# Side-chain requirements of a minibinder against a cyprinid pyrin domain-containing protein

The target is a pyrin domain-containing protein from Cyprinidae, the carp family, and the sequence used may represent one domain of it.

Target sequence: MAVHEILLDCLDNLDSEELKLFKWHLTQGVKDFPNIPKSKLENTSRCAIVECMIQRYSPDDAGKLTLLILEKMNQMNPAKELREKLGK

Starting minibinder, 84 residues: MLKYRFKDYIVVSIEKLGSRAVILELRDLKKDDEERKEAAVLYVNGNENDIQVEGVEKIYDENDPDYDSMKEFMKKVFLDVMNQ

The site on the target is mostly helical. It comprises an acidic cluster (Asp15, Glu17, Glu18), hydrophobic residues (Leu21, Trp24, Met73), polar residues (His25, Gln28, Asn74) and lysines (Lys20, Lys38, Lys72). The binder meets it with several strands and loops. All structures and outcomes described here are computed predictions that have not been tested experimentally. Each mutant is made from the best design so far and compared with it. Mutations are always in the binder, and target residues are identified as such.

(1) Gln52Asn, in strand 4, has a negative predicted effect. Gln52 forms a hydrogen bond with the backbone of target Lys72, whereas asparagine only grazes that residue. The two side chains carry the same amide, but asparagine is one methylene shorter and probably holds it less favorably. Glutamine stays.

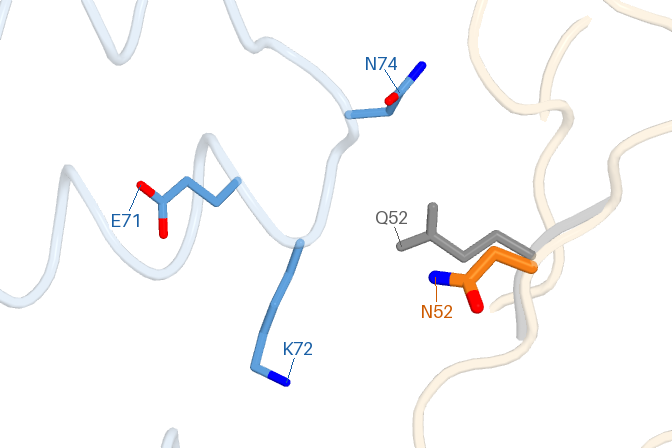
Gln52Asn, with the old side chain in gray, the new one in orange, and target Glu71, Lys72 and Asn74 in blue. Dashes in these pictures mark polar contacts in a single prediction; some don't hold up in repeat predictions, and the text doesn't count them.

(2) For Leu42Ala, in strand 3, the predicted effect is positive. Leucine rests against target Met73, while alanine has no stable partner. Elsewhere, Ser19 and Arg20 gain backbone hydrogen bonds to target Glu17, replacing one from Gly18, and Arg20 adds a salt bridge to it. Arg20 stops packing against target Glu18, as does Glu54 against target Lys72. Removing bulk may let the binder settle more favorably against the acidic cluster. This mutant becomes the best design so far.

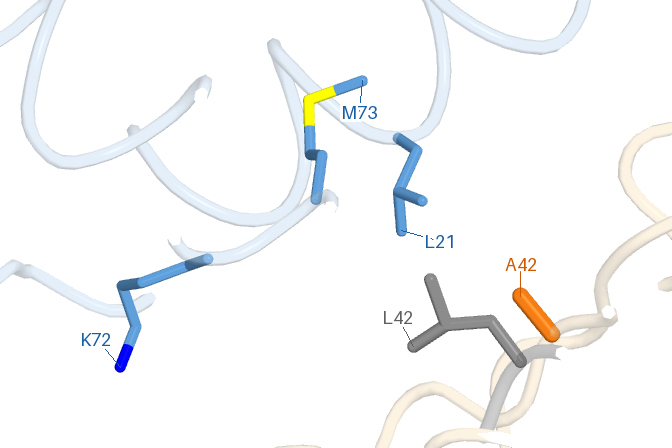
Leu42Ala with target Leu21, Lys72 and Met73.

(3) The loop mutation Arg20Tyr has a strongly negative predicted effect. Arg20 forms salt bridges with target Asp15, Glu17 and Glu18, but with tyrosine the binder cannot be placed reliably on the target. A neutral, rigid ring is presumably a poor substitute for a flexible cation among three carboxylates. The mutation is discarded.

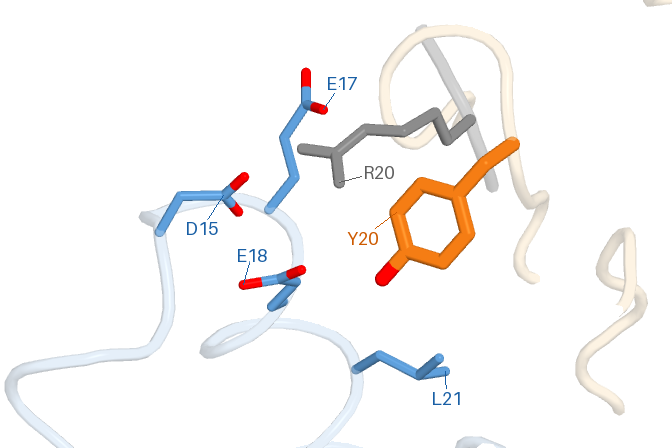
Arg20Tyr with target Asp15, Glu17, Glu18 and Leu21.

(4) At the same position, the predicted effect of Arg20Leu is negative. Leucine lies against target Glu17, Glu18 and Leu21 but cannot form salt bridges, and the backbone hydrogen bonds from Ser19 and Ala21 to target Glu17 also disappear. Nonpolar contact seems to replace only part of what arginine provides. Both substitutions point to the value of its charge, and Arg20 is retained.

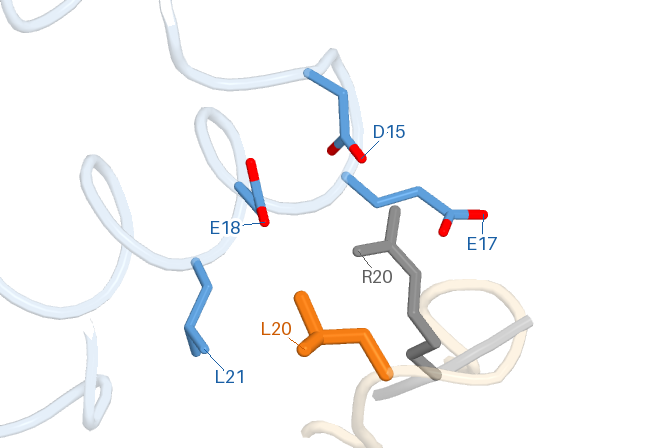
Arg20Leu beside target Asp15, Glu17, Glu18 and Leu21.

(5) Glu38Lys reverses a charge in strand 3, with a strongly negative predicted effect. Glu38 lies against target Trp24, hydrogen-bonds to target Trp24 and Gln28, and forms a salt bridge with target Lys38. The mutant yields no dependable arrangement of the complex. Lysine cannot accept hydrogen bonds as a carboxylate does and would probably repel the target lysine, so the loss is chemically plausible. Glutamate remains.

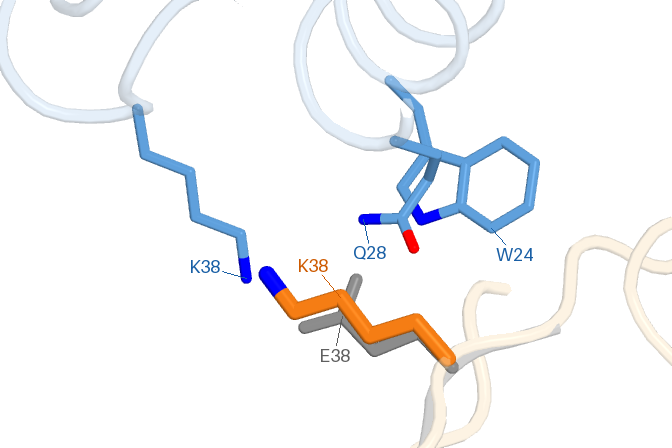
Glu38Lys, overlaid on the earlier design's pose, with target Trp24, Gln28 and Lys38.

(6) Removing that side chain through Glu38Gly also gives a strongly negative predicted effect. Glycine scarcely reaches target Trp24 and Gln28, and the salt bridge is gone. Further away, Ser19 and Arg20 lose their polar links to target Glu17. Since no positive charge is introduced here, the glutamate's own contacts appear to matter, although glycine may also loosen the strand. The mutant is set aside.

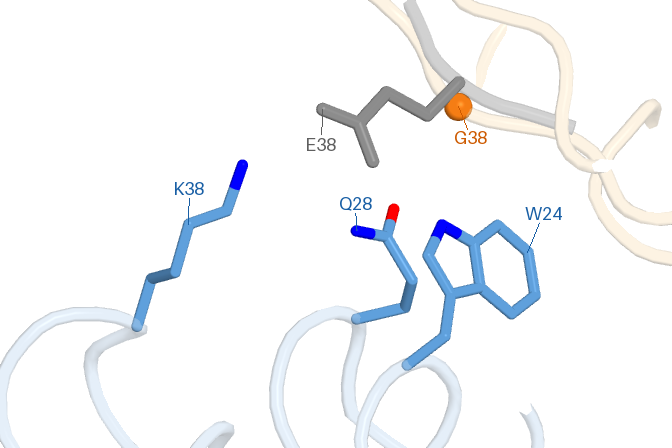
Glu38Gly with target Trp24, Gln28 and Lys38.

(7) The predicted effect of Val44Asn, in the loop after strand 3, is strongly negative. Valine sits against target Asn74, and its replacement leaves the binder's placement uncertain. Although two asparagines could in principle hydrogen-bond, this position may depend instead on valine's compact, branched, nonpolar shape. Val44 is kept.

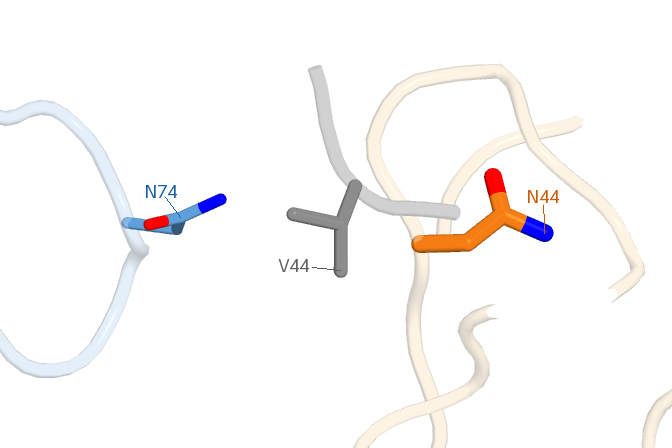
Val44Asn beside target Asn74.

(8) In strand 2, Ile23Phe produces a large negative predicted effect. Isoleucine packs against target Trp24, whereas the phenylalanine mutant has no well-defined position on the target. An aromatic neighbor can suit tryptophan when there is room for the rings to align, but here the larger side chain probably crowds the interface. The mutation is not carried forward.

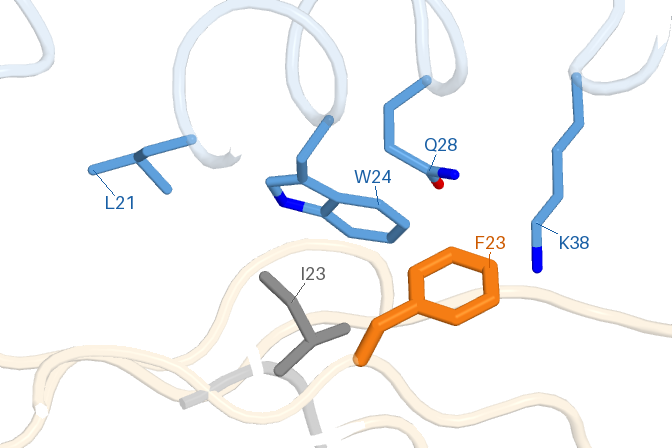
Ile23Phe with target Leu21, Trp24, Gln28 and Lys38.

(9) Gln52Asn, now made in the design carrying Ala42, has a strongly negative predicted effect. This time asparagine preserves the hydrogen bond to the backbone of target Lys72. However, Arg20 loses its salt bridge to target Glu18, and Ala21 its backbone hydrogen bond to target Glu17. Making the same bond with a shorter side chain may shift the binder at the acidic cluster's expense. Gln52 again stays.

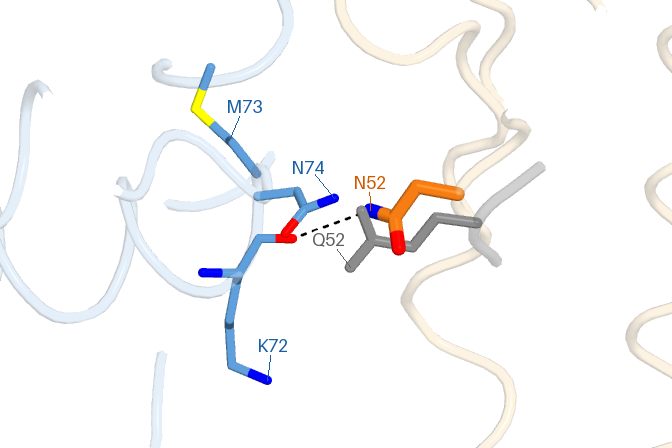
Gln52Asn with target Lys72, Met73 and Asn74.

(10) With Glu54Tyr, in strand 4, the predicted effect is positive. Glutamate touches target His25 and forms a salt bridge with target Lys72. Tyrosine gives up that bridge, but packs against target Trp24, His25 and Lys72 and hydrogen-bonds to the lysine's backbone. A broad ring with a polar tip appears to use this partly aromatic surface more fully than a carboxylate does. The mutant, carrying Ala42 and Tyr54, becomes the best design so far.

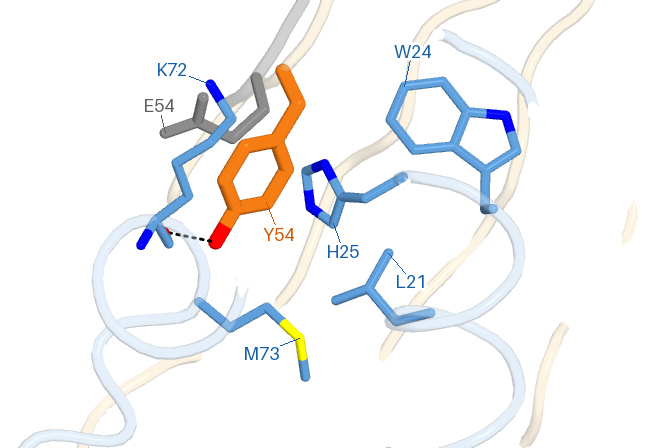
Glu54Tyr with target Leu21, Trp24, His25, Lys72 and Met73.

(11) Lys30Ser, in a loop, is essentially neutral in its predicted effect. Neither lysine nor serine makes a persistent contact with the target, which is consistent with the tolerance for a change in both length and charge. The best design so far keeps Lys30.

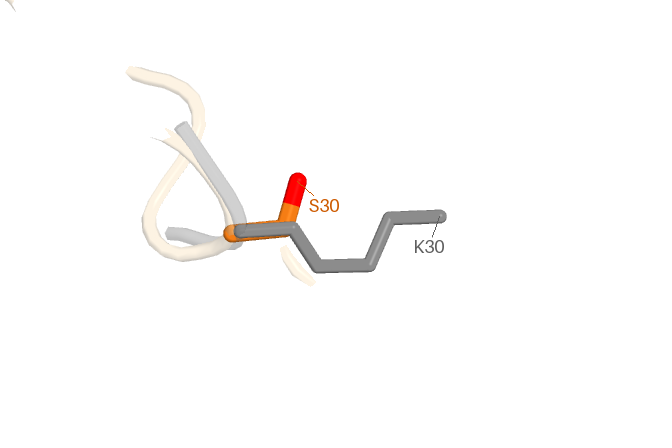
Lys30Ser, with no target residue near enough to be drawn.

(12) A large negative predicted effect follows the loop mutation Leu17Val. Leucine contacts target Glu17, Lys20 and Leu21, while the shorter valine reaches only the first two. Arg20 and Ala21 lose their backbone hydrogen bonds to target Glu17, and a new salt bridge from binder Glu15 to target Lys20 does not compensate. Leucine's reach to target Leu21 may help seat the whole loop. The mutation is dropped.

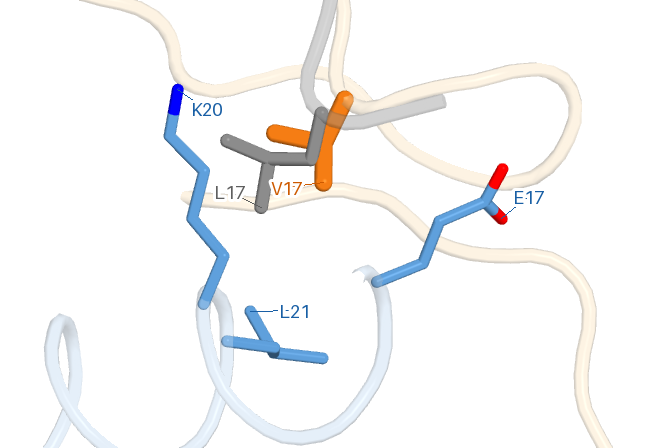
Leu17Val with target Glu17, Lys20 and Leu21.

(13) Enlarging the same residue with Leu17Trp likewise has a strongly negative predicted effect. Tryptophan lies against target Lys20 and Trp24, leaving target Glu17 and Leu21, and the same backbone hydrogen bonds from Arg20 and Ala21 are lost. That smaller and larger hydrophobic residues share these losses suggests that shape matters here beyond hydrophobicity. Leu17 is retained.

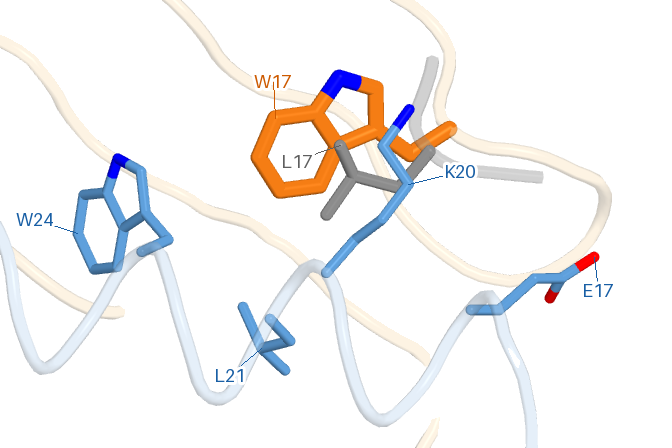
Leu17Trp with target Glu17, Lys20, Leu21 and Trp24.

(14) For the loop mutation Asn45His, the predicted effect is strongly negative. In the best design so far, Asn45 hydrogen-bonds to target Asn74; with histidine, no reliable model of the complex emerges. Histidine can also form hydrogen bonds, but its bulkier ring may not reproduce the amide's geometry. Asparagine stays.

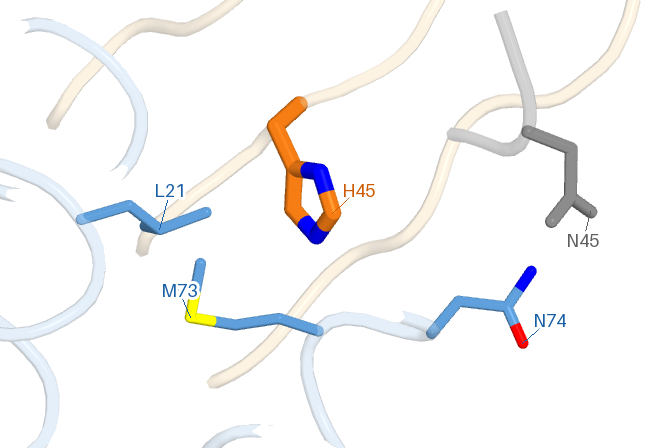
Asn45His, overlaid on the earlier design's pose, with target Leu21, Met73 and Asn74.

(15) Ile23Val shortens a strand 2 side chain by one carbon, and its predicted effect is negative. Valine still packs against target Trp24, and Ser19 gains a hydrogen bond to target Glu17. However, Arg20, Ala21 and Lys58 lose polar links to target Glu18, Glu17 and Gln28, respectively. Taken with the phenylalanine mutant, this suggests that isoleucine sets a suitable spacing between the proteins. It is kept.

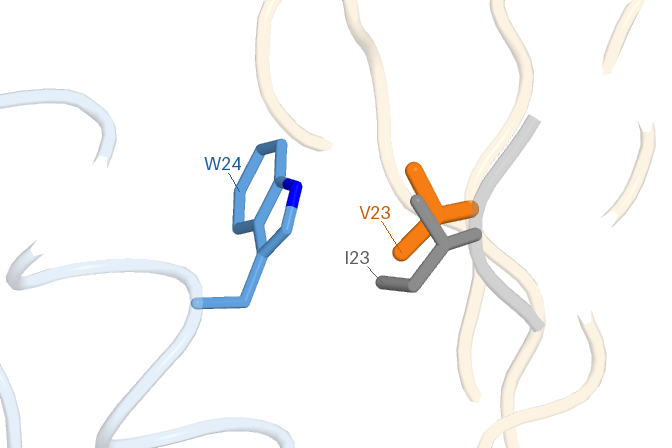
Ile23Val beside target Trp24.

(16) Tyr43Ala, in strand 3, gives a negative predicted effect. Neither residue contacts the target consistently, so direct contacts do not explain the result. Nearby Asn45 does lose its hydrogen bond to target Asn74, which raises the possibility that tyrosine supports the adjoining loop from within the binder. Tyr43 remains.

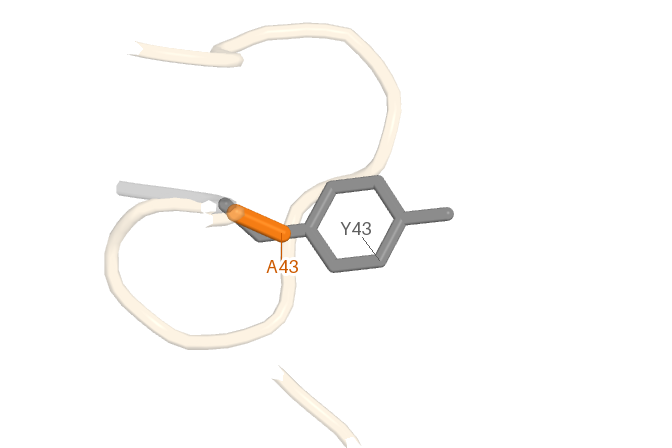
Tyr43Ala, with no target residue close enough to appear.

(17) The predicted effect of Tyr54Ser, in strand 4, is negative. Serine still touches target Trp24 but loses the packing against target His25 and Lys72 and the hydrogen bond to the latter's backbone. Gln52 regains a bond to that backbone, without making up the difference. A hydroxyl alone thus seems insufficient without the ring's surface and reach, and Tyr54 is retained.

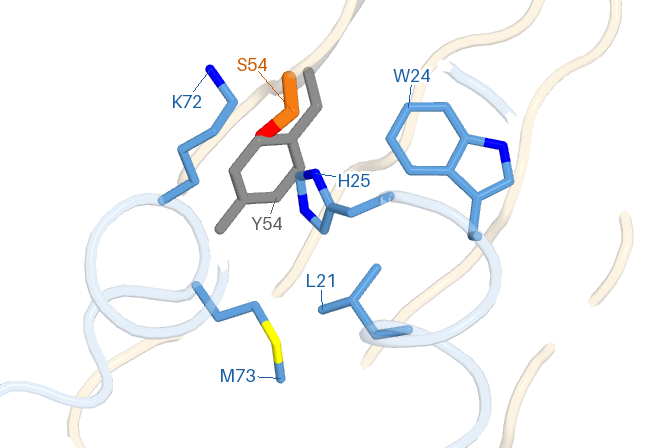
Tyr54Ser with target Leu21, Trp24, His25, Lys72 and Met73.

(18) Gln52Asn, made in the presence of both Ala42 and Tyr54, has a strongly negative predicted effect. Gln52 has no persistent target contact in this design, yet the mutant cannot be positioned with confidence. The contacts do not account for this. Since asparagine is unfavorable in all three backgrounds, its lower propensity to form strands may be a more general explanation than its reach. Glutamine is kept.

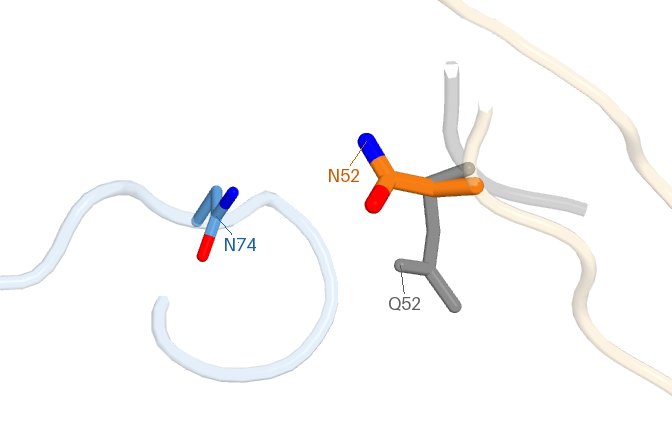
Gln52Asn beside target Asn74.

The best design overall is mutant 10, which combines Leu42Ala and Glu54Tyr. Relative to the starting design their joint predicted effect is strongly positive, and the interface is modelled with confidence.

Final sequence: MLKYRFKDYIVVSIEKLGSRAVILELRDLKKDDEERKEAAVAYVNGNENDIQVYGVEKIYDENDPDYDSMKEFMKKVFLDVMNQ

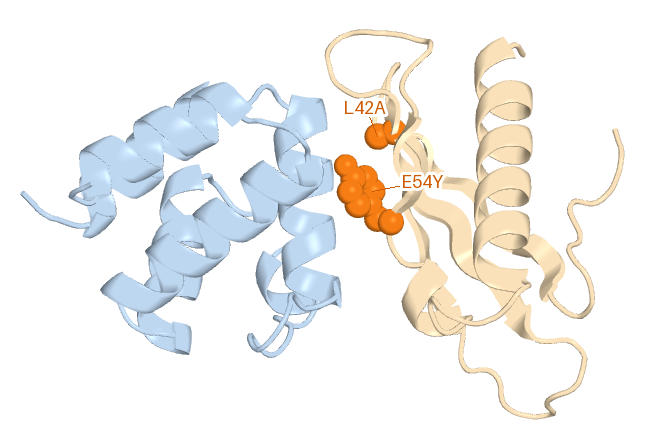
The final complex, with the target in pale blue, the binder in pale orange, and the side chains introduced by Leu42Ala and Glu54Tyr as orange spheres.

At the target's acidic cluster, the predictions favor arginine at binder position 20, paired with target Asp15, Glu17 and Glu18, together with backbone hydrogen bonds from positions 19 to 21 to target Glu17. Leucine at 17, reaching target Leu21, appears to support this arrangement. Around target Trp24 they favor a medium-sized aliphatic residue, isoleucine, at 23; glutamate at 38, which also engages target Gln28 and Lys38; and tyrosine at 54, which extends to target His25 and Lys72. Target Asn74 is best met by nonpolar valine at 44 and the amide of asparagine at 45, while position 42 does better with alanine than with leucine.

The predictions argue against removing the charge at binder position 20, removing or reversing it at 38, resizing the hydrophobic residues at 17 and 23, or placing asparagine at 44, histidine at 45 or serine at 54. They also favor keeping Tyr43 and Gln52, even though neither has a persistent target contact in the final design.